# Reading a nanobody interface with a DUF2849 protein

The nanobody studied here covered a stretch of helix, the loop after it and an adjoining strand on a DUF2849 domain-containing protein from Gammaproteobacteria. This surface mixes exposed hydrophobic side chains with charged ones.

Target sequence: MKKLLVIRNQNNHYLGRHGEWLDGSHVSALFRTEHRDAALNELFETNIRDFDLRGEILECEIDKHGYPVVELINPIAAVPDAMPATERAGGEALADDNTAT

Starting nanobody: QVQLVESGGGLVQAGGTLKLSCAASGSIGIIFVMAWYRQAPGKQRELVASINIRDGTRYADSVKGRFTISKDNAENTLYLRMNSLKPEDTAVYYCKANIFENMRMNDYWGQGTQVTVSS

Structure prediction before any mutation:
């Protein structure tokens, strides 16, 4: 049975097709793949851009339209007539607010 | 279980050299990034240097040109060669590994090794 793989970060946001972090409310915008090696490579490439990434690869069910079924855990406030914003810039905020080192 | 063990710390005079090692052992998945952090008394832990699986490196500005990070993939060992040491380099140095296992990236930390640079 085929499953889709998506990438979720430590803020419970999902990787978008263009390298942005999204809340999952627009599932067609998410990066997804059937192939574990492709998902792993994408996680690696994302980590190059986001040094403090703590990501995971999730197996998802496929809806009847072929999109991944994901949880909306950490919603991003919508901005009218704009593309969904990415979450906060990565390492600076993570290093100051959530780093346990 | 992954364990990281640092070694090579000690007391050295300003201008001196030390080489730190960090050996990773246990059930190791894919190592994405290994890094050295340091923490001086009363300060926050800070990144010193990192190296990724494609040998890309990053250095804190305060150590560029003086410190060199490297790794031995066959031994799962991380190194930090520290040249031209200054008293402000005095800190506990920690090894960190970001390892992919069980579909998730996890951070592992060593217990640290003391570096003391006397003036």
């Amino acid at each position: 049975m085929k499953k889709l793989l998506v990438i979720r970060n430590q803020n419970n946001h999902y990787l978008g097709r263009h390298g942005e972090w999204l809340d999952g409310s627009h599932v067609s915008a998410l990066f997804r793949t059937e192939h574990r090696d492709a998902a792993l490579n994408e996680l690696f490439e994302t980590n190059i851009r986001d040094f403090d990434l703590r990501g995971e690869i999730l197996e998802c069910e496929i809806d009847k339209h072929g999109y991944p079924v994901v949880e909306l855990i950490n919603p991003i406030a919508a901005v009218p007539d704009a593309m969904p914003a990415t979450e906060r810039a990565g390492g600076e905020a993570l290093a100051d607010d959530n780093t346990a080192t | 279980q992954v364990q990281l063990v640092e070694s090579g710390g000690g007391l050295v005079q300003a201008g001196g050299t030390l080489k730190l090692s960090c050996a990773a052992s246990g059930s190791i998945g894919i190592i994405f990034v290994m890094a050295w952090y340091r923490q001086a008394p009363g300060k926050q832990r800070e990144l010193v240097a990192s190296i990724n699986i494609r040998d890309g490196t990053r250095y804190a500005d305060s150590v560029k040109g003086r410190f060199t990070i490297s790794k031995d993939n066959a031994e799962n060992t991380l190194y930090l060669r520290m040249n031209s040491l200054k008293p402000e380099d005095t800190a506990v140095y920690y090894c960190k590994a970001n390892i992919f296992e069980n579909m998730r990236m996890n951070d592992y930390w060593g217990q640290g090794t003391q570096v003391t640079v006397s003036s």

All structures and outcomes below were computed, and none was measured in an assay. Residues are numbered sequentially along each chain, without an antibody numbering scheme. Each candidate was built from and compared with the baseline, the best design up to that point. Substitutions always refer to the binder.

## 1. Asn52 to Asp

Changing Asn52 to Asp in CDR2 was predicted to be strongly deleterious. Both side chains only grazed target Ile48, although binder Met105 lost contact with target Leu53 and Gly55. The new negative charge may have been unwelcome near an acidic stretch of the target, but the local contacts did not explain so large an effect.

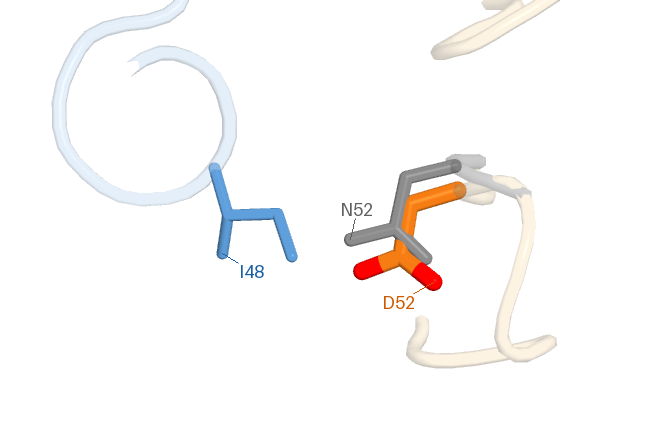
Asn52 to Asp beside target Ile48, with the old side chain in gray, the new one in orange and target residues in blue. Only one of the repeated predictions is pictured each time, with dashes for its possible hydrogen bonds; only those that persist from model to model count as bonds in the text.

## 2. Met105 to Asn

The CDR3 substitution Met105 to Asn was predicted to be deleterious. Methionine had reached across target Leu43, Asn47, Leu53, Arg54 and Gly55. Asparagine kept only the Arg54 contact and the backbone hydrogen bond to Gly55, so it was probably too short to fill the site.

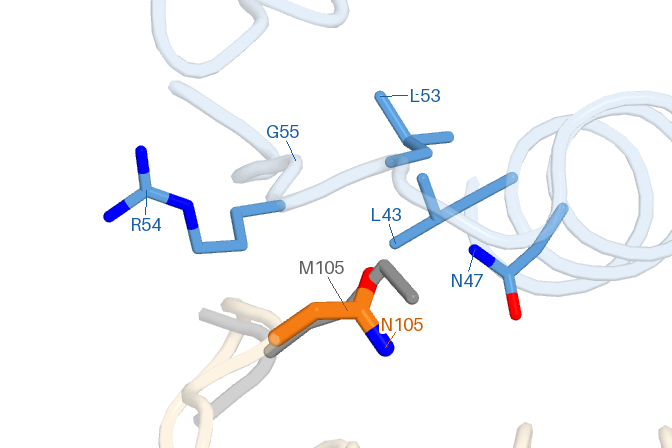
Met105 to Asn, with target Leu43, Asn47, Leu53, Arg54 and Gly55.

## 3. Phe32 to Tyr

In CDR1, Phe32 to Tyr had a deleterious predicted effect. Phenylalanine had rested against Leu40, Leu43, Phe44 and Asn47 of the target helix, whereas tyrosine lost Leu40. The added hydroxyl may have fitted poorly against this largely nonpolar face.

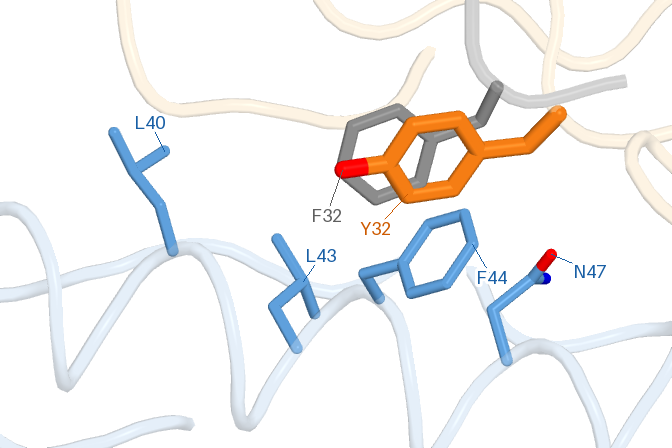
Phe32 to Tyr, with target Leu40, Leu43, Phe44 and Asn47.

## 4. Phe100 to Tyr

Phe100 to Tyr, in CDR3, was predicted to be beneficial and entered the baseline. Both rings lay against target Leu40, Leu43 and Ile57, so the contacts did not reveal the source of the gain. This site apparently had room for a hydroxyl, and the same chemical change thus fared oppositely at two positions.

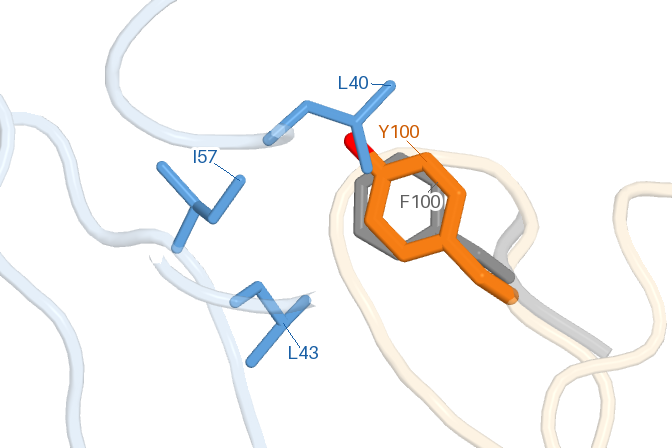
Phe100 to Tyr, with target Leu40, Leu43 and Ile57.

## 5. Arg58 to Phe

A strongly deleterious effect was predicted for Arg58 to Phe in CDR2. Arginine had leaned on target Phe51 and formed a salt bridge with target Asp52. Phenylalanine made no lasting contact, and binder Asn52 also lost touch with Phe51. A rigid, uncharged ring presumably could not reproduce arginine's reach and polarity.

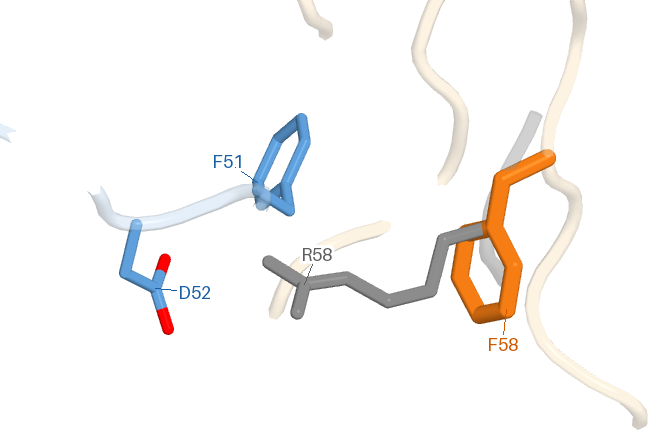
Arg58 to Phe, with target Phe51 and Asp52.

## 6. Gly56 to Ile and Met105 to Gln

Together, Gly56 to Ile in CDR2 and Met105 to Gln in CDR3 were predicted to be neutral, and neither was retained. Ile56 met target Phe51, which glycine had only brushed. Gln105 preserved most of methionine's contacts and added hydrogen bonds to target Asn47 and the backbone of Leu53 and Gly55. Glutamine's greater length may have served better than asparagine's, though the partner substitution could have masked a cost.

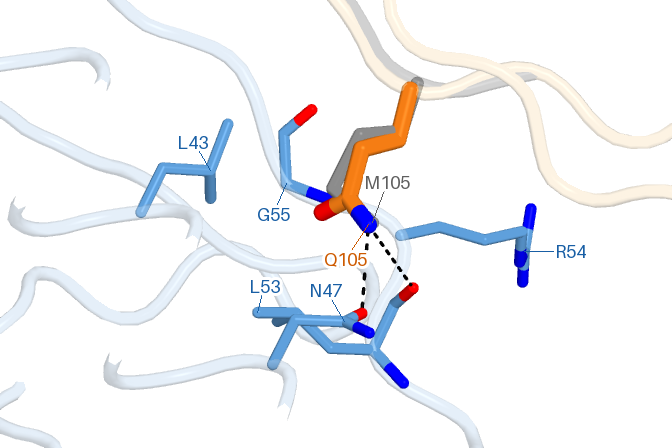
Met105 to Gln, with target Leu43, Asn47, Leu53, Arg54 and Gly55.

## 7. Arg54 to Pro

Replacing the binder's Arg54 with Pro in CDR2 was predicted to be deleterious. Arginine had formed a salt bridge with target Glu45 and touched Ile48, while proline held no stable contact. Target Phe51 also traded binder Asn52 for Leu47. Lost reach and proline's constraint on the backbone were both plausible causes.

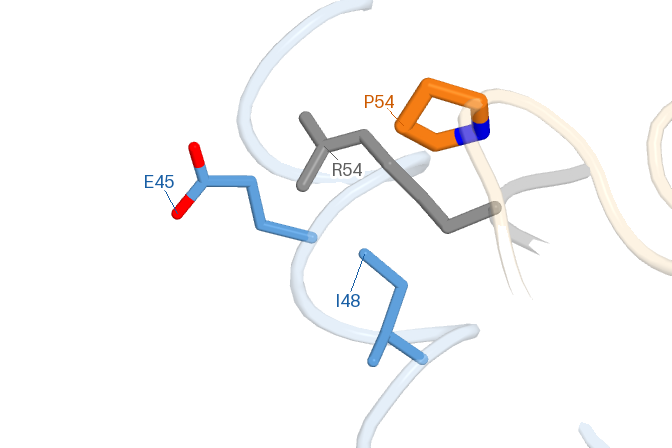
Binder Arg54 to Pro, with target Glu45 and Ile48.

## 8. Asn98 to Leu

For Asn98 to Leu in CDR3, the prediction was beneficial, and the baseline took it up. Asparagine had only skimmed target Asn47, Leu53 and Arg54, whereas leucine settled against that arginine, whose long stem offers nonpolar surface. Binder Asp107 gained a salt bridge to the same arginine, although the like-charged binder Lys96 also came close. Target Phe51 gained binder Leu47 and lost Val33 and Asn52. Better seating of target Arg54 probably outweighed the costs.

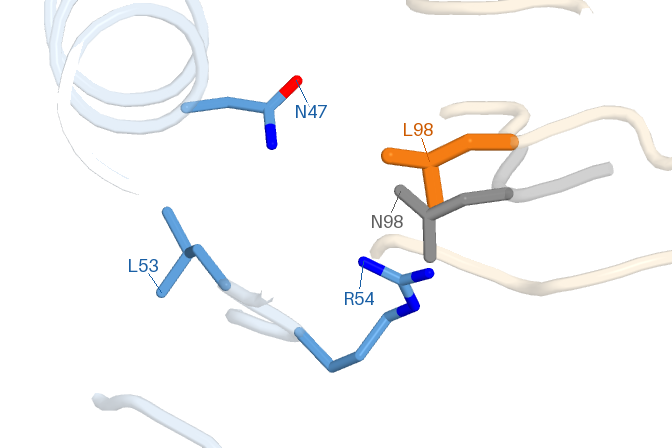
Asn98 to Leu, with target Asn47, Leu53 and Arg54.

## 9. Val33 to Ile and Ile53 to Met

The pairing of Val33 to Ile in CDR1 with Ile53 to Met in CDR2 was predicted to be beneficial, and both were carried forward. Valine had been at the fringe of target Asn47 and Phe51, while the larger isoleucine made firm contact with Phe51. Met53 lay against target Phe44, as Ile53 had. A closer fit around these rings was a reasonable explanation, but neither substitution was tested alone.

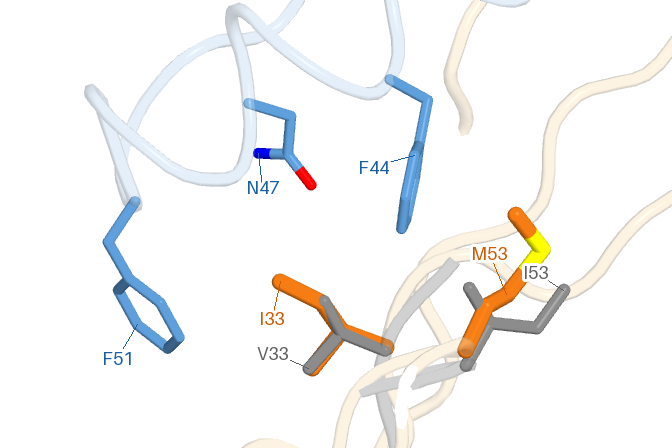
Val33 to Ile and Ile53 to Met, with target Phe44, Asn47 and Phe51.

## 10. Phe32 to Tyr and Leu98 to Ile

Combining Phe32 to Tyr with Leu98 to Ile was predicted to be strongly deleterious. The original residues had engaged the target helix and target Arg54, respectively, but this candidate could not be placed reliably on the target. Tyr32 had already been unfavorable alone, and isoleucine's branching near the backbone may have compounded the problem.

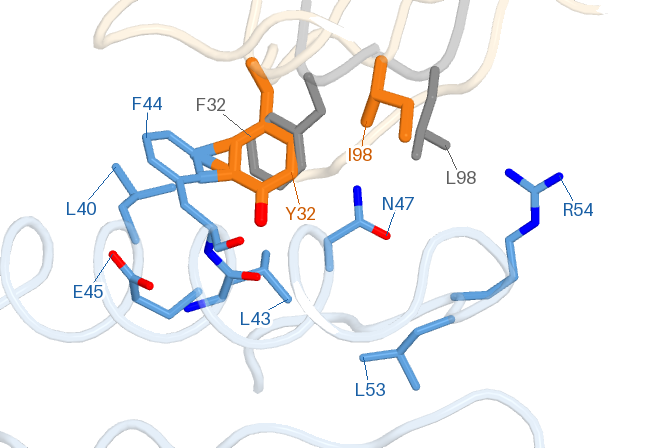
Phe32 to Tyr and Leu98 to Ile, with target Leu40, Leu43, Phe44, Glu45, Asn47, Leu53 and Arg54.

## 11. Gly29 to Ser

Gly29 to Ser, in CDR1, came out as deleterious in the prediction. Neither residue made sustained contact with the target, yet nearby binder Phe32 lost target Leu40. Glycine allows backbone angles that other residues resist, so serine may have shifted the loop that presented Phe32.

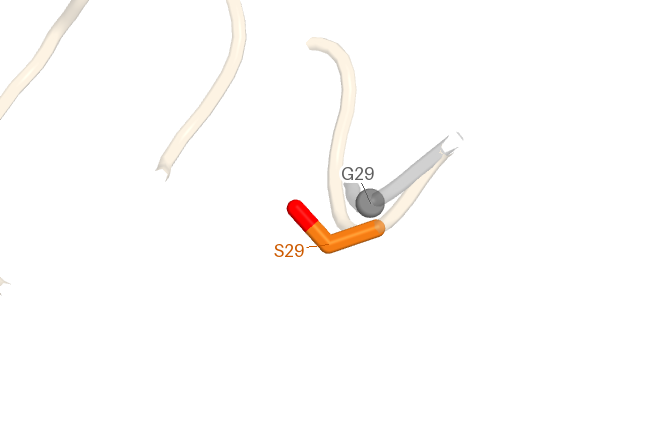
Gly29 to Ser, with the old binder laid onto the new pose and no target residue near enough to draw.

## 12. Phe32 to Tyr and Arg104 to Leu

Phe32 to Tyr together with the CDR3 substitution Arg104 to Leu was predicted to be strongly deleterious. Phe32 had covered the target helix and Arg104 had lain along target Glu56. The modelled pose was too uncertain to assign new contacts. Tyr32 was again a suspect, but leucine's share could not be separated.

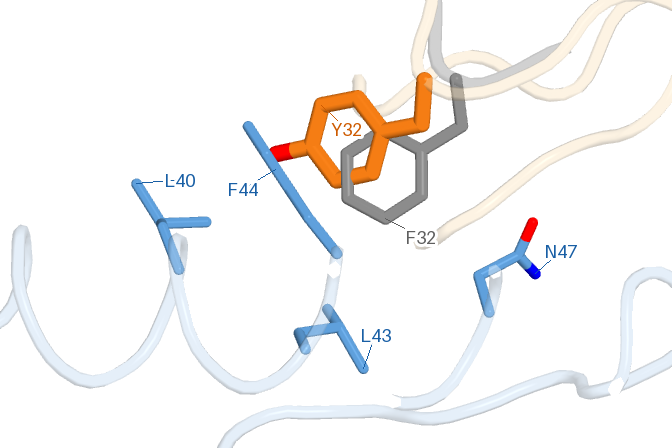
Phe32 to Tyr, with target Leu40, Leu43, Phe44 and Asn47.

## 13. Phe32 to Met

The predicted effect of Phe32 to Met was deleterious. Like tyrosine, methionine retained target Leu43, Phe44 and Asn47 but missed Leu40. Because methionine is nonpolar, hydrophobicity alone seemed insufficient here, and phenylalanine's particular shape probably mattered.

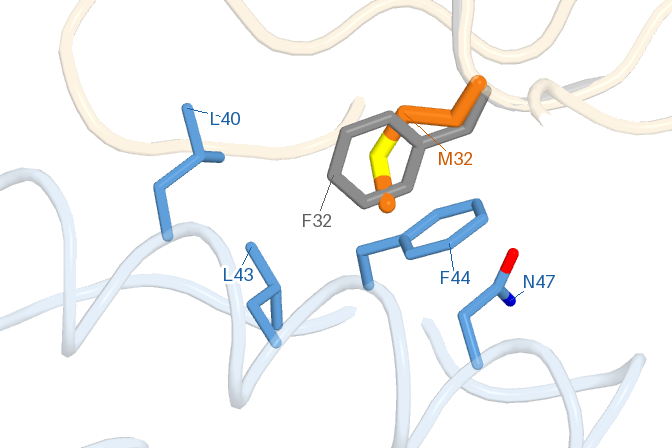
Phe32 to Met, with target Leu40, Leu43, Phe44 and Asn47.

## 14. Leu98 to Trp and Arg104 to Asn

The candidate carrying Leu98 to Trp and Arg104 to Asn had a strongly deleterious predicted outcome. The old side chains had touched target Arg54 and Glu56, respectively, and no dependable arrangement emerged for the new ones. Tryptophan may have been too bulky for the site, though the two substitutions were not separated.

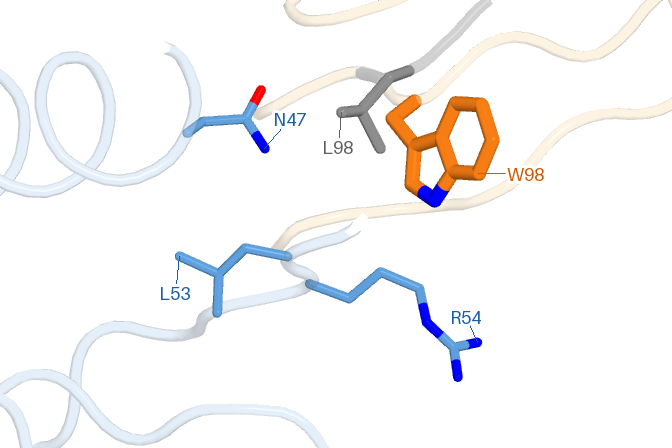
Leu98 to Trp, with target Asn47, Leu53 and Arg54.

## 15. Arg54 to Gln and Arg58 to Phe

Exchanging two CDR2 arginines, Arg54 to Gln and Arg58 to Phe, was predicted to be deleterious. Gln54 kept target Phe44 but gave up Ile48 and the Glu45 salt bridge, while Phe58 lost target Phe51. Since Phe58 had been harmful alone in an earlier baseline, glutamine was not necessarily responsible.

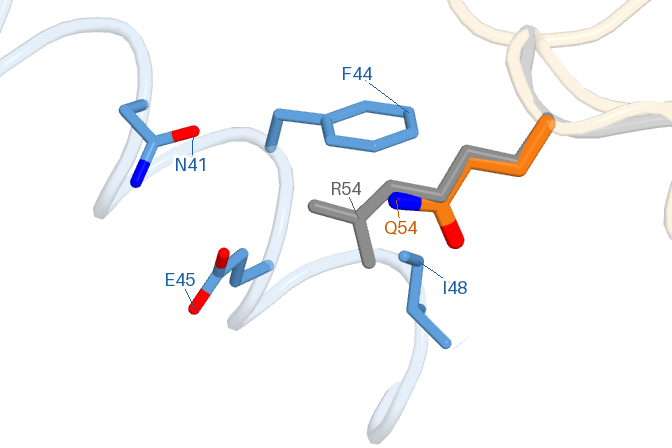
Binder Arg54 to Gln, with target Asn41, Phe44, Glu45 and Ile48.

## 16. Ile99 to Val

Shortening Ile99 to Val in CDR3 was predicted to be neutral, leaving the baseline unchanged. Neither side chain engaged the target consistently, which may explain the tolerance. Binder Arg104 gained a salt bridge with target Glu56, without evident benefit.

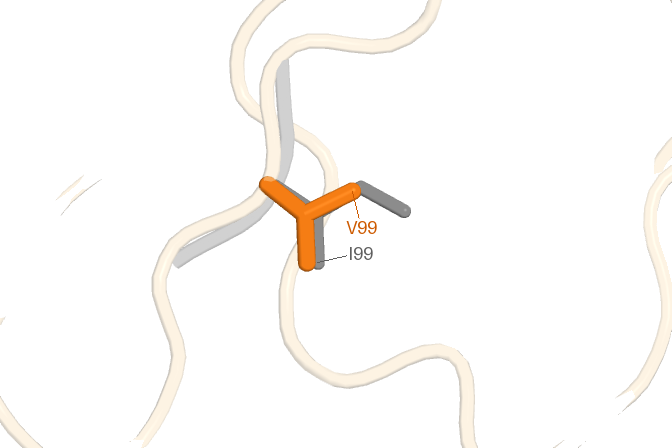
Ile99 to Val, with the old binder laid onto the new pose and no target residue near enough to draw.

## 17. Arg104 to Thr

A neutral outcome was predicted for Arg104 to Thr, which was not adopted. Threonine touched target Glu56 as arginine had. A positive charge therefore appeared dispensable here, even beside an acidic residue.

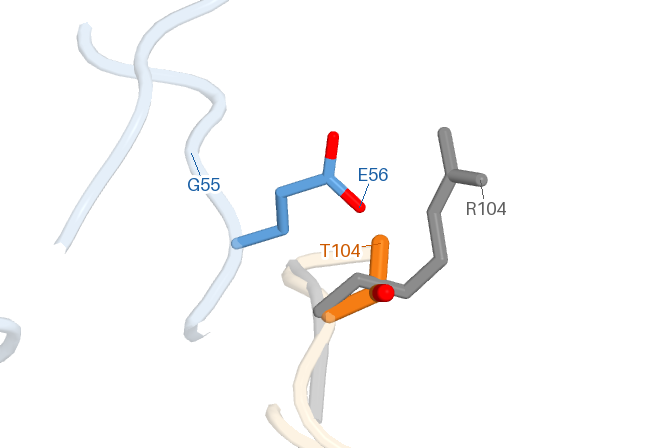
Arg104 to Thr, with target Gly55 and Glu56.

## 18. Ile30 to Tyr and Arg54 to Leu

Ile30 to Tyr in CDR1, combined with Arg54 to Leu in CDR2, was predicted to be neutral, and the baseline stood. Tyr30 reached target Leu40, which isoleucine had scarcely met. Leu54 kept target Phe44 but lost Ile48 and the Glu45 salt bridge. A gain may have offset a loss, or both effects may have been small.

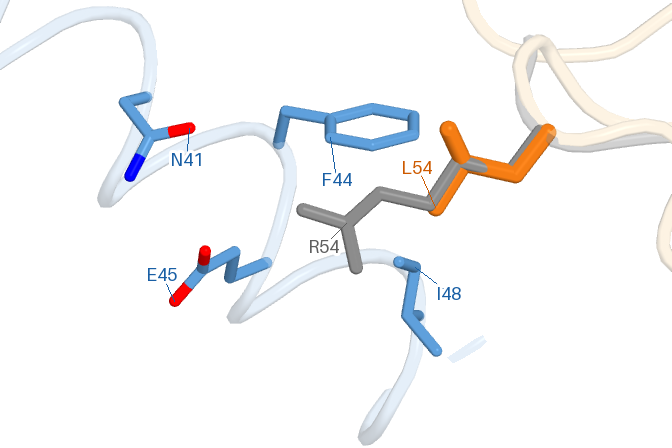
Binder Arg54 to Leu, with target Asn41, Phe44, Glu45 and Ile48.

## What the predictions favored on this target

The best design was candidate 9, carrying Val33 to Ile, Ile53 to Met, Asn98 to Leu and Phe100 to Tyr. It was predicted to be far better than the start, with a confidently modelled interface.

Final nanobody: QVQLVESGGGLVQAGGTLKLSCAASGSIGIIFIMAWYRQAPGKQRELVASINMRDGTRYADSVKGRFTISKDNAENTLYLRMNSLKPEDTAVYYCKALIYENMRMNDYWGQGTQVTVSS

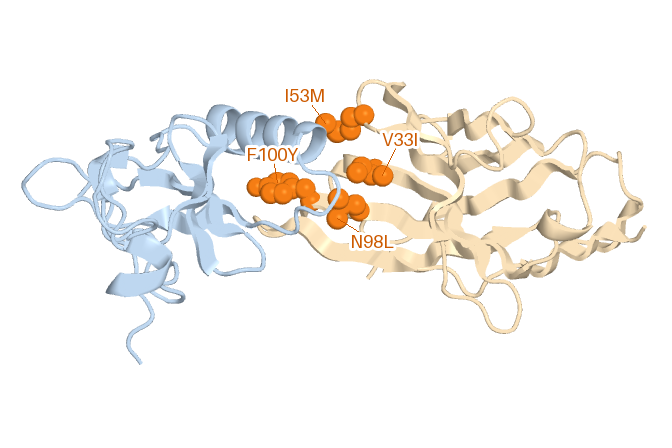
The final complex, with the target in pale blue, the binder in pale orange and side chains that differ from the start as orange spheres.

On the target helix, the predictions favored well-fitted aromatic rings: binder Phe32 across Leu40, Leu43, Phe44 and Asn47, and Tyr100 between the leucines and Ile57. Binder Met53 and Ile33, favored as a pair, supplied nonpolar contact with target Phe44 and Phe51, respectively.

Along the target loop and strand, they favored a long side chain at binder position 105, with the backbones of Met103 and Met105 hydrogen-bonded to target Ile57 and Gly55. Target Arg54 was best served by binder Leu98, with Asp107 balancing its charge. The binder's Arg54 and Arg58 were worth keeping near target Glu45 and Phe51, although the Glu45 salt bridge did not appear essential. Binder positions 99 and 104 tolerated valine and threonine, respectively.

The predictions argued against Ser29, Tyr32, Met32, Asp52, Pro54, Phe58 and Asn105 in the binder, with Ile98, Trp98, Leu104 and Asn104 suspect only from paired substitutions. Overall, they favored side chains sized to the target's hydrophobic patches, and neither bulk nor an extra salt bridge was reliably enough.